Nanobody design against ribosomal protein uL22

The target was uL22, a protein of the large ribosomal subunit, from an unclassified member of the Spirochaetota. Its binding site combined a helical surface with neighbouring loop and strand residues. All structures and binding effects described here were inferred by computation, and none was observed experimentally.

Target sequence: MEAKAIGKYFRISAMKLRKVINLIREMSVSDALAILKVMPNKGARIAFKVIHSARANFKDVNREVSADGLVIKSICADEAPVLKRFLPRARGRADMMRKQNAHLTVVVALPAPEEKK

Starting nanobody (VHH): EVQLVESGGGLVQAGESLRLSCAASGSDISDRFVGWYRQPPGKQREGVAAILRAGFPVYAESVKGRFAISKANAKNTVYLQMNSLRPEDTAVYYCKVSIGFRLYWGQGTQVTVSS

Predicted structure:
């Protein structure tokens, strides 16, 4: 039982975002949110947002299950490609939209049940 | 199999200090999140302090400046130094580690602070 959230095109390098998510990898969702809330950097705010969304997605599907047991199963930052545009390039300028963007993918899950017997 | 064993609890008077230990076996916790939690009588378990990966400590507001968390990687052990104890610090204290998408808890150690 798991849920996923993806945040795309955050204005942060994938490397900077990885520094934050490596600190919280495999942590319980509740602990991660509490810690990220008090960290004073942009990467922490981004991670908080996407993890919070993954928890909300889990709760939407599993309304009677407590989210207190959720663990971060997977958290990955990837370099974002440039989005395909519907409009032609404006102004003909040589300025590339060279921006360091990242996608953040979070999967949250309940731990495997161990008191089955 | 991963096991956590807390020790160092006891009965103390307000203003005194205790040092809790969380010894881990079955897995190396040197590169892991390790947290201390407490459950006061009749209340839900709450976070107290934690060491993040890379050794960065975080504290609950109610214990900042009084408690200090540290790690002895050679002993696979995390410590919680509790200074200036107050009666409201009375609780069962637990340590927790997250490994391989599983949460492991210790059995807890009782801390009782009398006035």
């Amino acid at each position: 039982m798991e849920a996923k959230a993806i945040g795309k095109y955050f204005r942060i390098s994938a490397m900077k975002l990885r520094k934050v998510i490596n600190l919280i990898r495999e942590m319980s969702v509740s602990d991660a949110l509490a810690i990220l809330k008090v960290m004073p950097n942009k990467g922490a705010r981004i991670a908080f947002k996407v993890i919070h969304s993954a928890r909300a997605n889990f709760k939407d599907v599993n309304r009677e299950v407590s989210a207190d047991g959720l663990v971060i199963k997977s958290i990955c930052a990837d370099e974002a490609p440039v989005l395909k545009r519907f409009l032609p390039r404006a102004r003909g300028r040589a300025d590339m939209m060279r921006k360091q963007n990242a996608h953040l993918t979070v999967v949250v899950a309940l731990p495997a049940p161990e008191e089955k017997k | 199999e991963v096991q956590l064993v807390e020790s160092g609890g006891g009965l103390v008077q307000a203003g005194e200090s205790l040092r809790l230990s969380c010894a881990a076996s079955g897995s190396d916790i040197s590169d892991r999140f390790v947290g201390w939690y407490r459950q006061p009588p009749g209340k839900q378990r709450e976070g107290v302090a934690a060491i993040l990966r890379a050794g960065f400590p975080v504290y609950a507001e109610s214990v900042k400046g009084r408690f200090a968390i540290s790690k002895a990687n050679a002993k696979n052990t995390v410590y919680l130094q509790m200074n200036s104890l107050r009666p409201e610090d009375t609780a069962v204290y637990y340590c927790k580690v997250s490994i391989g998408f599983r949460l492991y808890w210790g059995q807890g150690t009782q801390v009782t602070v009398s006035s």

Numbering is sequential along each chain and follows no antibody scheme. In the starting model, binder R32 and R53 formed salt bridges with target E26, which also hydrogen-bonded to the binder backbone at G100. Binder Y37 and K96 engaged target D31. Binder F33, L52 and V58 covered a hydrophobic patch of target L23, M27 and I35, while F101 and L103 in CDR3 rested on target K73 and V71, respectively. This design was the first baseline, and changes were carried forward only when they improved on the current baseline.

Round 1 tried I99V/F101L/R102Q in CDR3 and ranked about level with the baseline. Position 99 lost a faint contact with target E26, L101 reached target V71 as well as K73, and Q102 hydrogen-bonded to the backbone of target A112. The new contacts brought no net benefit.

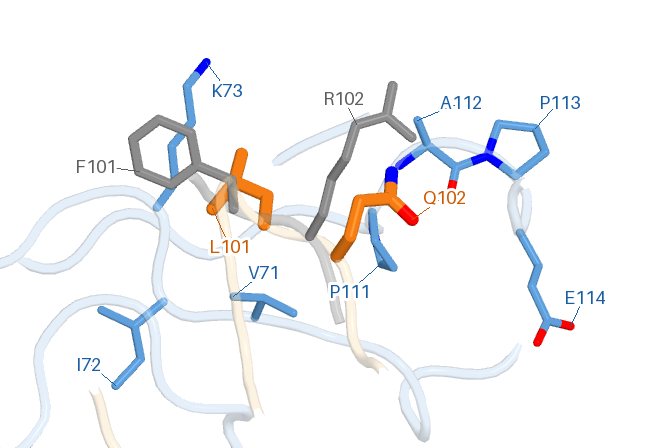
F101L and R102Q near target V71, K73 and A112, with old side chains gray, new ones orange and target residues blue. Only one of the repeated predictions is pictured each time, with dashes for its possible hydrogen bonds; a bond that most other predictions lack is treated as absent in the text.

In round 2, A54G/F101L/L103Q came out ahead in the prediction and became the baseline. G54 in CDR2 gave up a marginal contact with target L23, L101 again spanned target V71 and K73, and Q103 lay against V71 as leucine had. No single change could be credited, and the contacts did not clearly explain the gain.

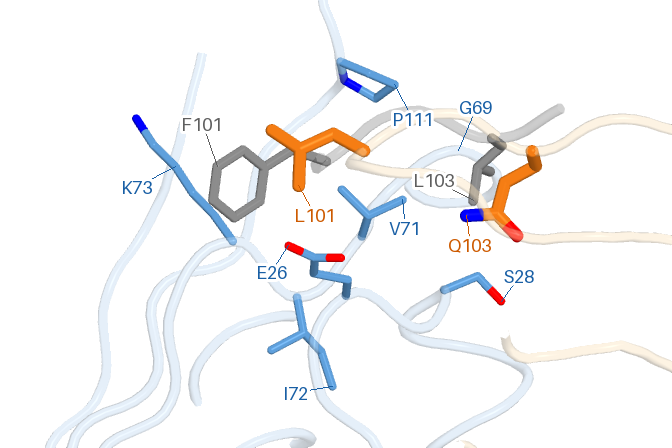
F101L and L103Q beside target E26, V71 and K73.

Round 3, R53Y/R102M/Q103K, ranked far worse. The replaced residues had contacted target E26, E114 and V71, respectively, but the variant could not be placed reliably on the target, leaving the cause unresolved.

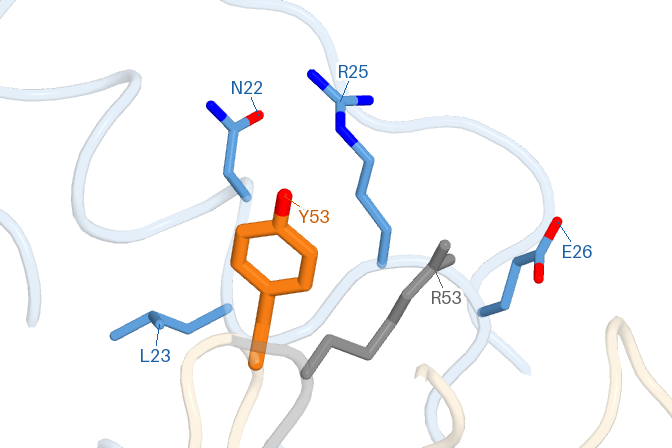
R53Y overlaid on the baseline pose, near target L23, R25 and E26.

L101P, in round 4, underperformed heavily in silico. Leucine had rested on target V71 and K73, whereas the proline variant had no dependable binding geometry. Proline restricts the backbone and may have distorted CDR3 as well as shortening its reach.

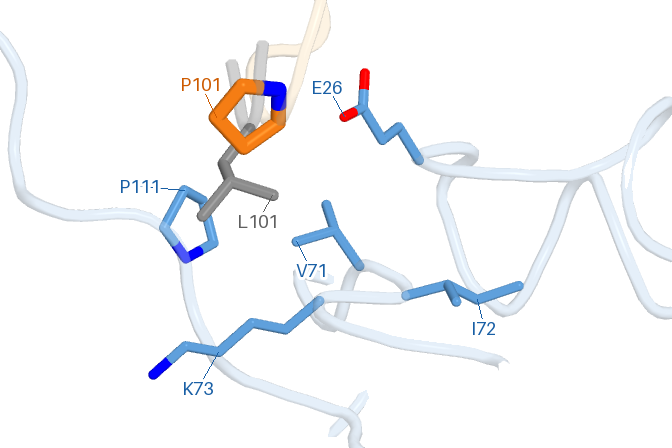
L101P next to target V71 and K73.

Round 5 tested R53Y alone, which came out far behind in the prediction. Tyrosine could not supply the positive charge that had paired this CDR2 position with target E26, a likely reason why no convincing complex emerged. This change alone could have accounted for round 3.

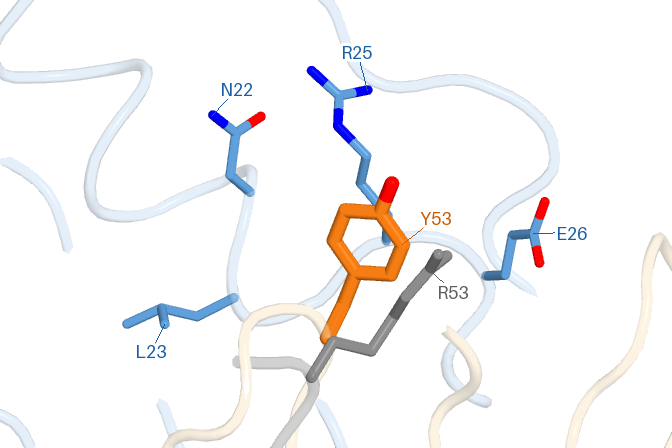
R53Y with target N22, L23, R25 and E26.

With R102Y, round 6 outperformed the baseline in silico and replaced it. Arginine had lain against target E114. Tyrosine kept that contact, added target P111 and hydrogen-bonded to the backbone of target A112. Nearby, binder L101 reached P111, and binder Y104 gained packing and a hydrogen bond with E114. A ring that can rest on proline while offering a hydroxyl probably helped seat CDR3 along this loop.

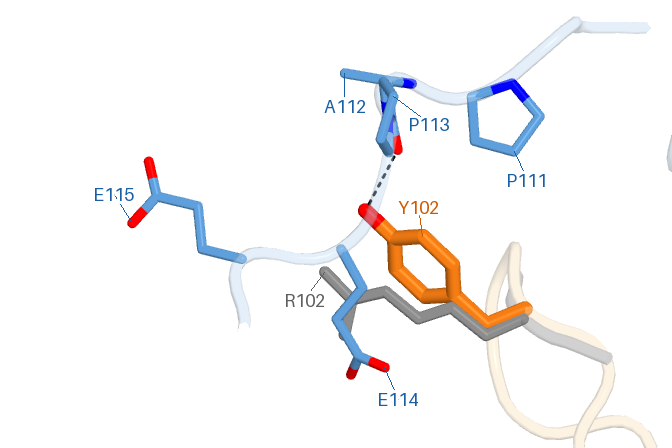
R102Y alongside target P111, A112 and E114.

Round 7 introduced R53I and ranked far worse. Arginine had leaned on target R25 and bridged to E26, while isoleucine only grazed target L23 and R25. The backbone hydrogen bond from binder G100 to E26 also disappeared. Together with R53Y, this suggested that uncharged bulk could not replace arginine's charge and reach.

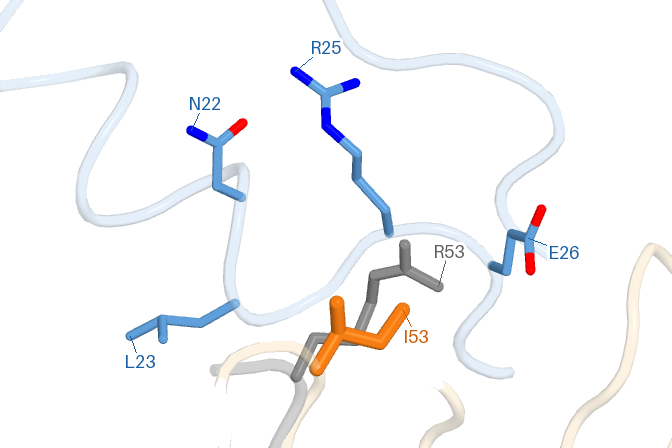
R53I near target L23, R25 and E26.

In round 8, G100S/Y104R fell far behind in the prediction. S100 preserved the backbone hydrogen bond to target E26, but R104 lost tyrosine's hydrogen bond and packing with target E114, despite its complementary charge. Binder L101 also left target P111. These losses pointed to Y104R, although a cost from serine could not be excluded.

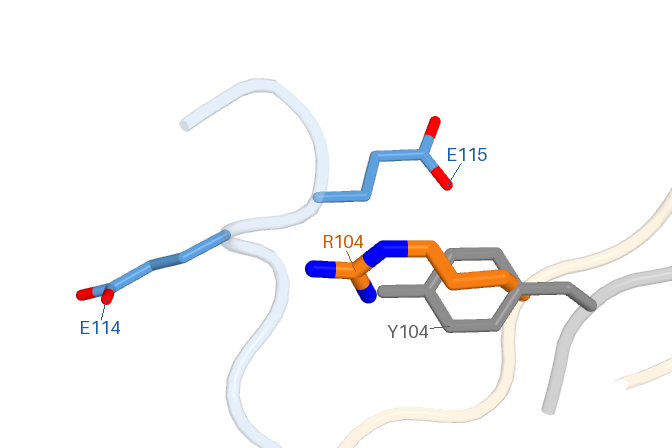
Y104R beside target E114 and E115.

F33V/L52V/G100N underperformed by a wide margin in silico in round 9. F33 in CDR1 had covered target M27, L52 in CDR2 had covered target L23 and I35, and G100 had bonded to target E26. The variant had no reliable placement. Smaller valines may have left the hydrophobic patch underfilled, or asparagine may have disturbed CDR3.

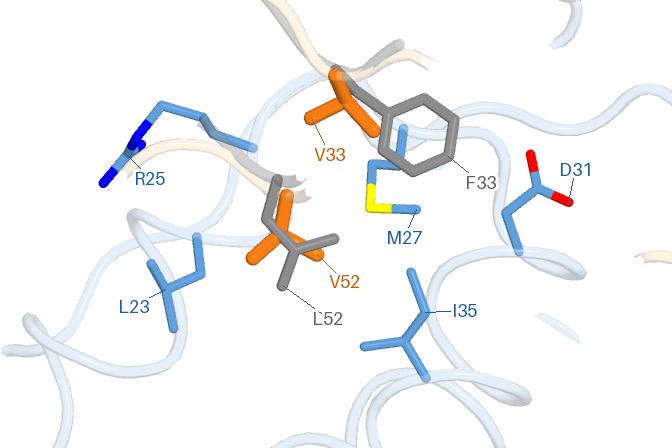
L52V and F33V near target L23, M27 and I35.

Round 10, F56Q, left the ranking essentially unchanged. Both side chains only brushed target L23, suggesting that this CDR2 position did not need a ring. Binder F33 gained contact with target I35, but the baseline stayed.

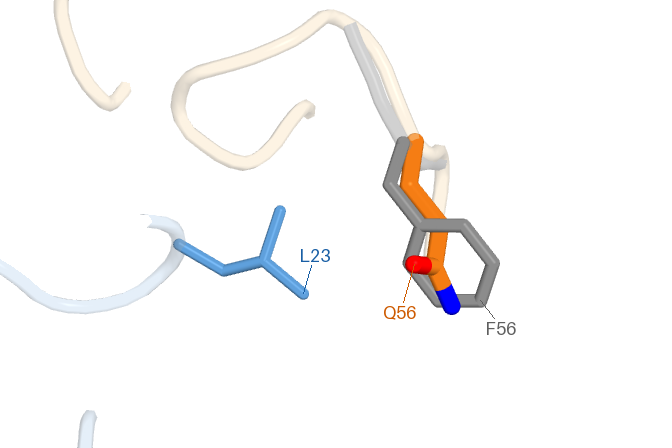
F56Q next to target L23.

Round 11 combined binder changes D31N/V34A/I99V and came out about even in the prediction. The two CDR1 positions had no persistent target contact before or after, and position 99 still only skimmed target E26. Their peripheral role probably explained the tolerance.

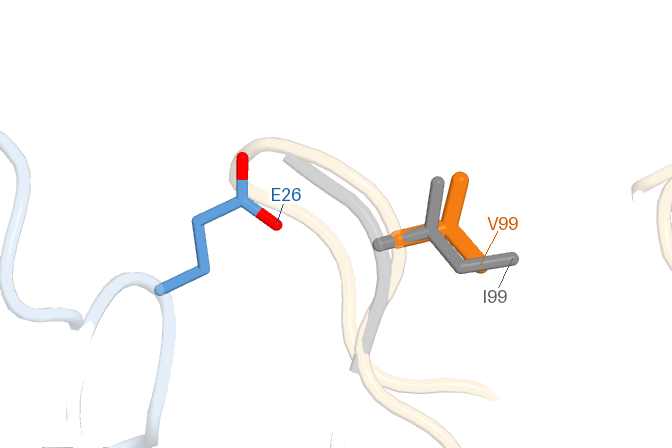
I99V near target E26.

In round 12, K96A/L101I/Y102R ranked far worse. The changes removed the lysine paired with target D31, reshaped the side chain on target K73 and P111, and reversed round 6. With no trustworthy model of the complex, the loss could not be apportioned.

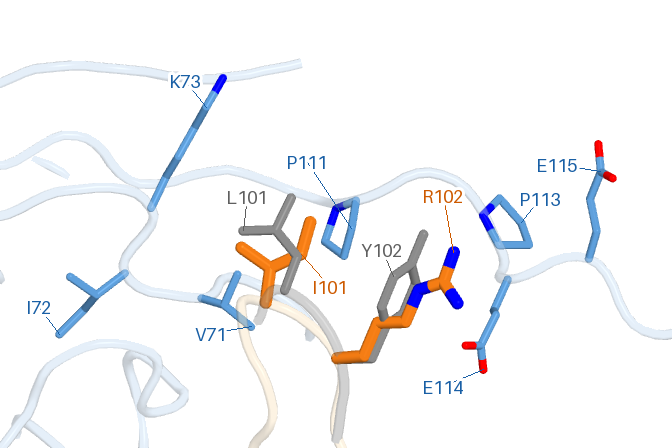
Y102R and L101I overlaid on the baseline pose, near target K73, P111 and E114.

G100P/Y104F, in round 13, came out far behind in the prediction. Proline lacks a backbone NH and is rigid, which could have disrupted the hydrogen bond to target E26. Phenylalanine lacks the hydroxyl that probably bonded to target E114. Either could have mattered, as the variant's position on the target remained uncertain.

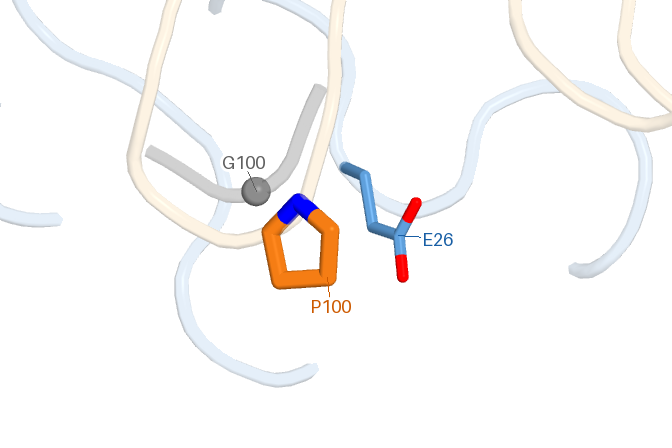
G100P beside target E26.

Round 14 tried F56H/L101I, which strongly underperformed in silico. H56 lost only a slight contact with target L23, and I101 still met target K73 and P111, so the contacts did not explain the drop. Since position 56 had tolerated glutamine, isoleucine's branching near the backbone was a plausible but unproven cause.

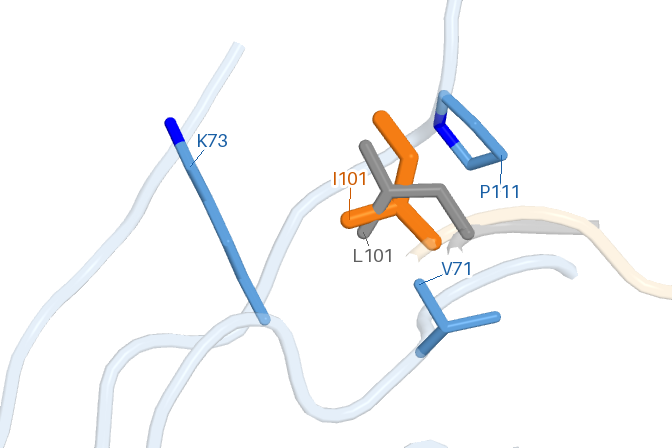
L101I with target V71, K73 and P111.

In round 15, F56L/S98A ranked better and became the baseline. L56 brushed target L23 as phenylalanine had, while A98 in CDR3 kept a faint contact with target E26 and lost one with M27. These small differences gave no clear reason for the gain, and neither change was tested alone.

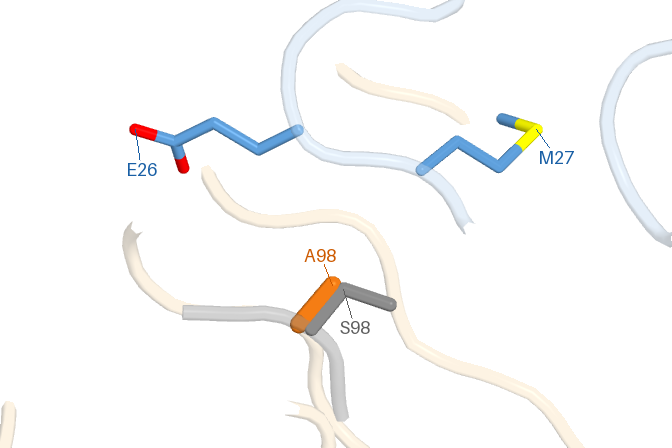
S98A near target E26 and M27.

Round 16, V58R/G100D, finished far behind in the prediction. In CDR2, R58 traded valine's packing on target I35 for glancing contacts with I35, V38 and M39. D100 kept the backbone hydrogen bond but put a negative charge beside target E26. Poorer hydrophobic packing and charge repulsion were both plausible costs, and a new contact between binder Q103 and target S28 did not compensate.

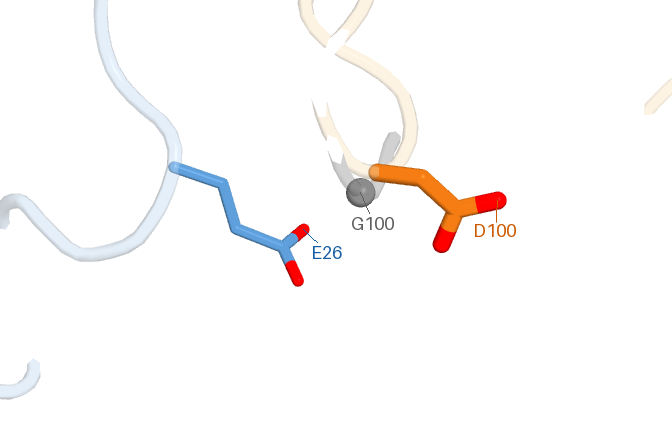
G100D next to target E26.

R32K/G100D/L101Q ranked far worse in round 17. K32 in CDR1 lost arginine's salt bridge to target E26, D100 sat near that same acid without the backbone hydrogen bond, and binder R53 no longer rested on target R25. Q101 contacted target E26 and K73 and bonded to the K73 backbone, and binder Y102 gained packing on target A112. The disruption around E26 probably outweighed these additions.

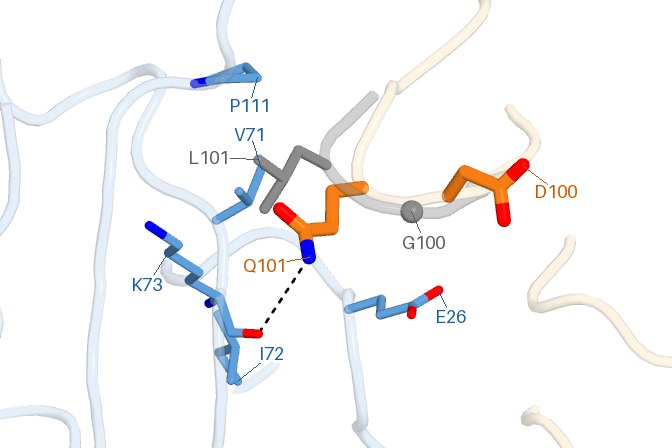
L101Q and G100D near target E26 and K73.

The best design overall came from round 15 and carried A54G/F56L/S98A/F101L/R102Y/L103Q. It ranked far better than the start, with moderate confidence in its predicted interface.

Final nanobody: EVQLVESGGGLVQAGESLRLSCAASGSDISDRFVGWYRQPPGKQREGVAAILRGGLPVYAESVKGRFAISKANAKNTVYLQMNSLRPEDTAVYYCKVAIGLYQYWGQGTQVTVSS

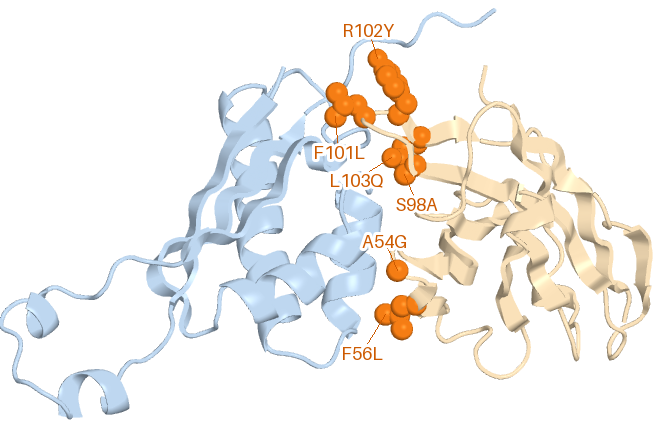
The final complex, with the target pale blue, the binder pale orange and side chains that differ from the start as orange spheres.

The predictions favored a binder that met target E26 with arginines at 32 and 53 and the backbone of G100, with binder Q103 also bonding to the E26 backbone in the final model. Target D31 was paired with binder K96 and Y37, and target L23, M27 and I35 with the binder's hydrophobic F33, L52 and V58. In CDR3, the preferred arrangement placed leucine at 101 against target K73 and tyrosines at 102 and 104 along the target loop from P111 to E114. Binder positions 31, 34, 56 and 99 tolerated some variation.

Single changes gave the clearest guidance, favoring tyrosine over arginine at 102 and arguing against uncharged replacements for R53 or proline at 101. On the less direct evidence of combined changes, the predictions also disfavored shrinking the binder's hydrophobic side chains at 33 and 52, putting a charge at 58, using isoleucine at 101, losing R32, K96 or Y104, and replacing G100, including with an acid that would face target E26.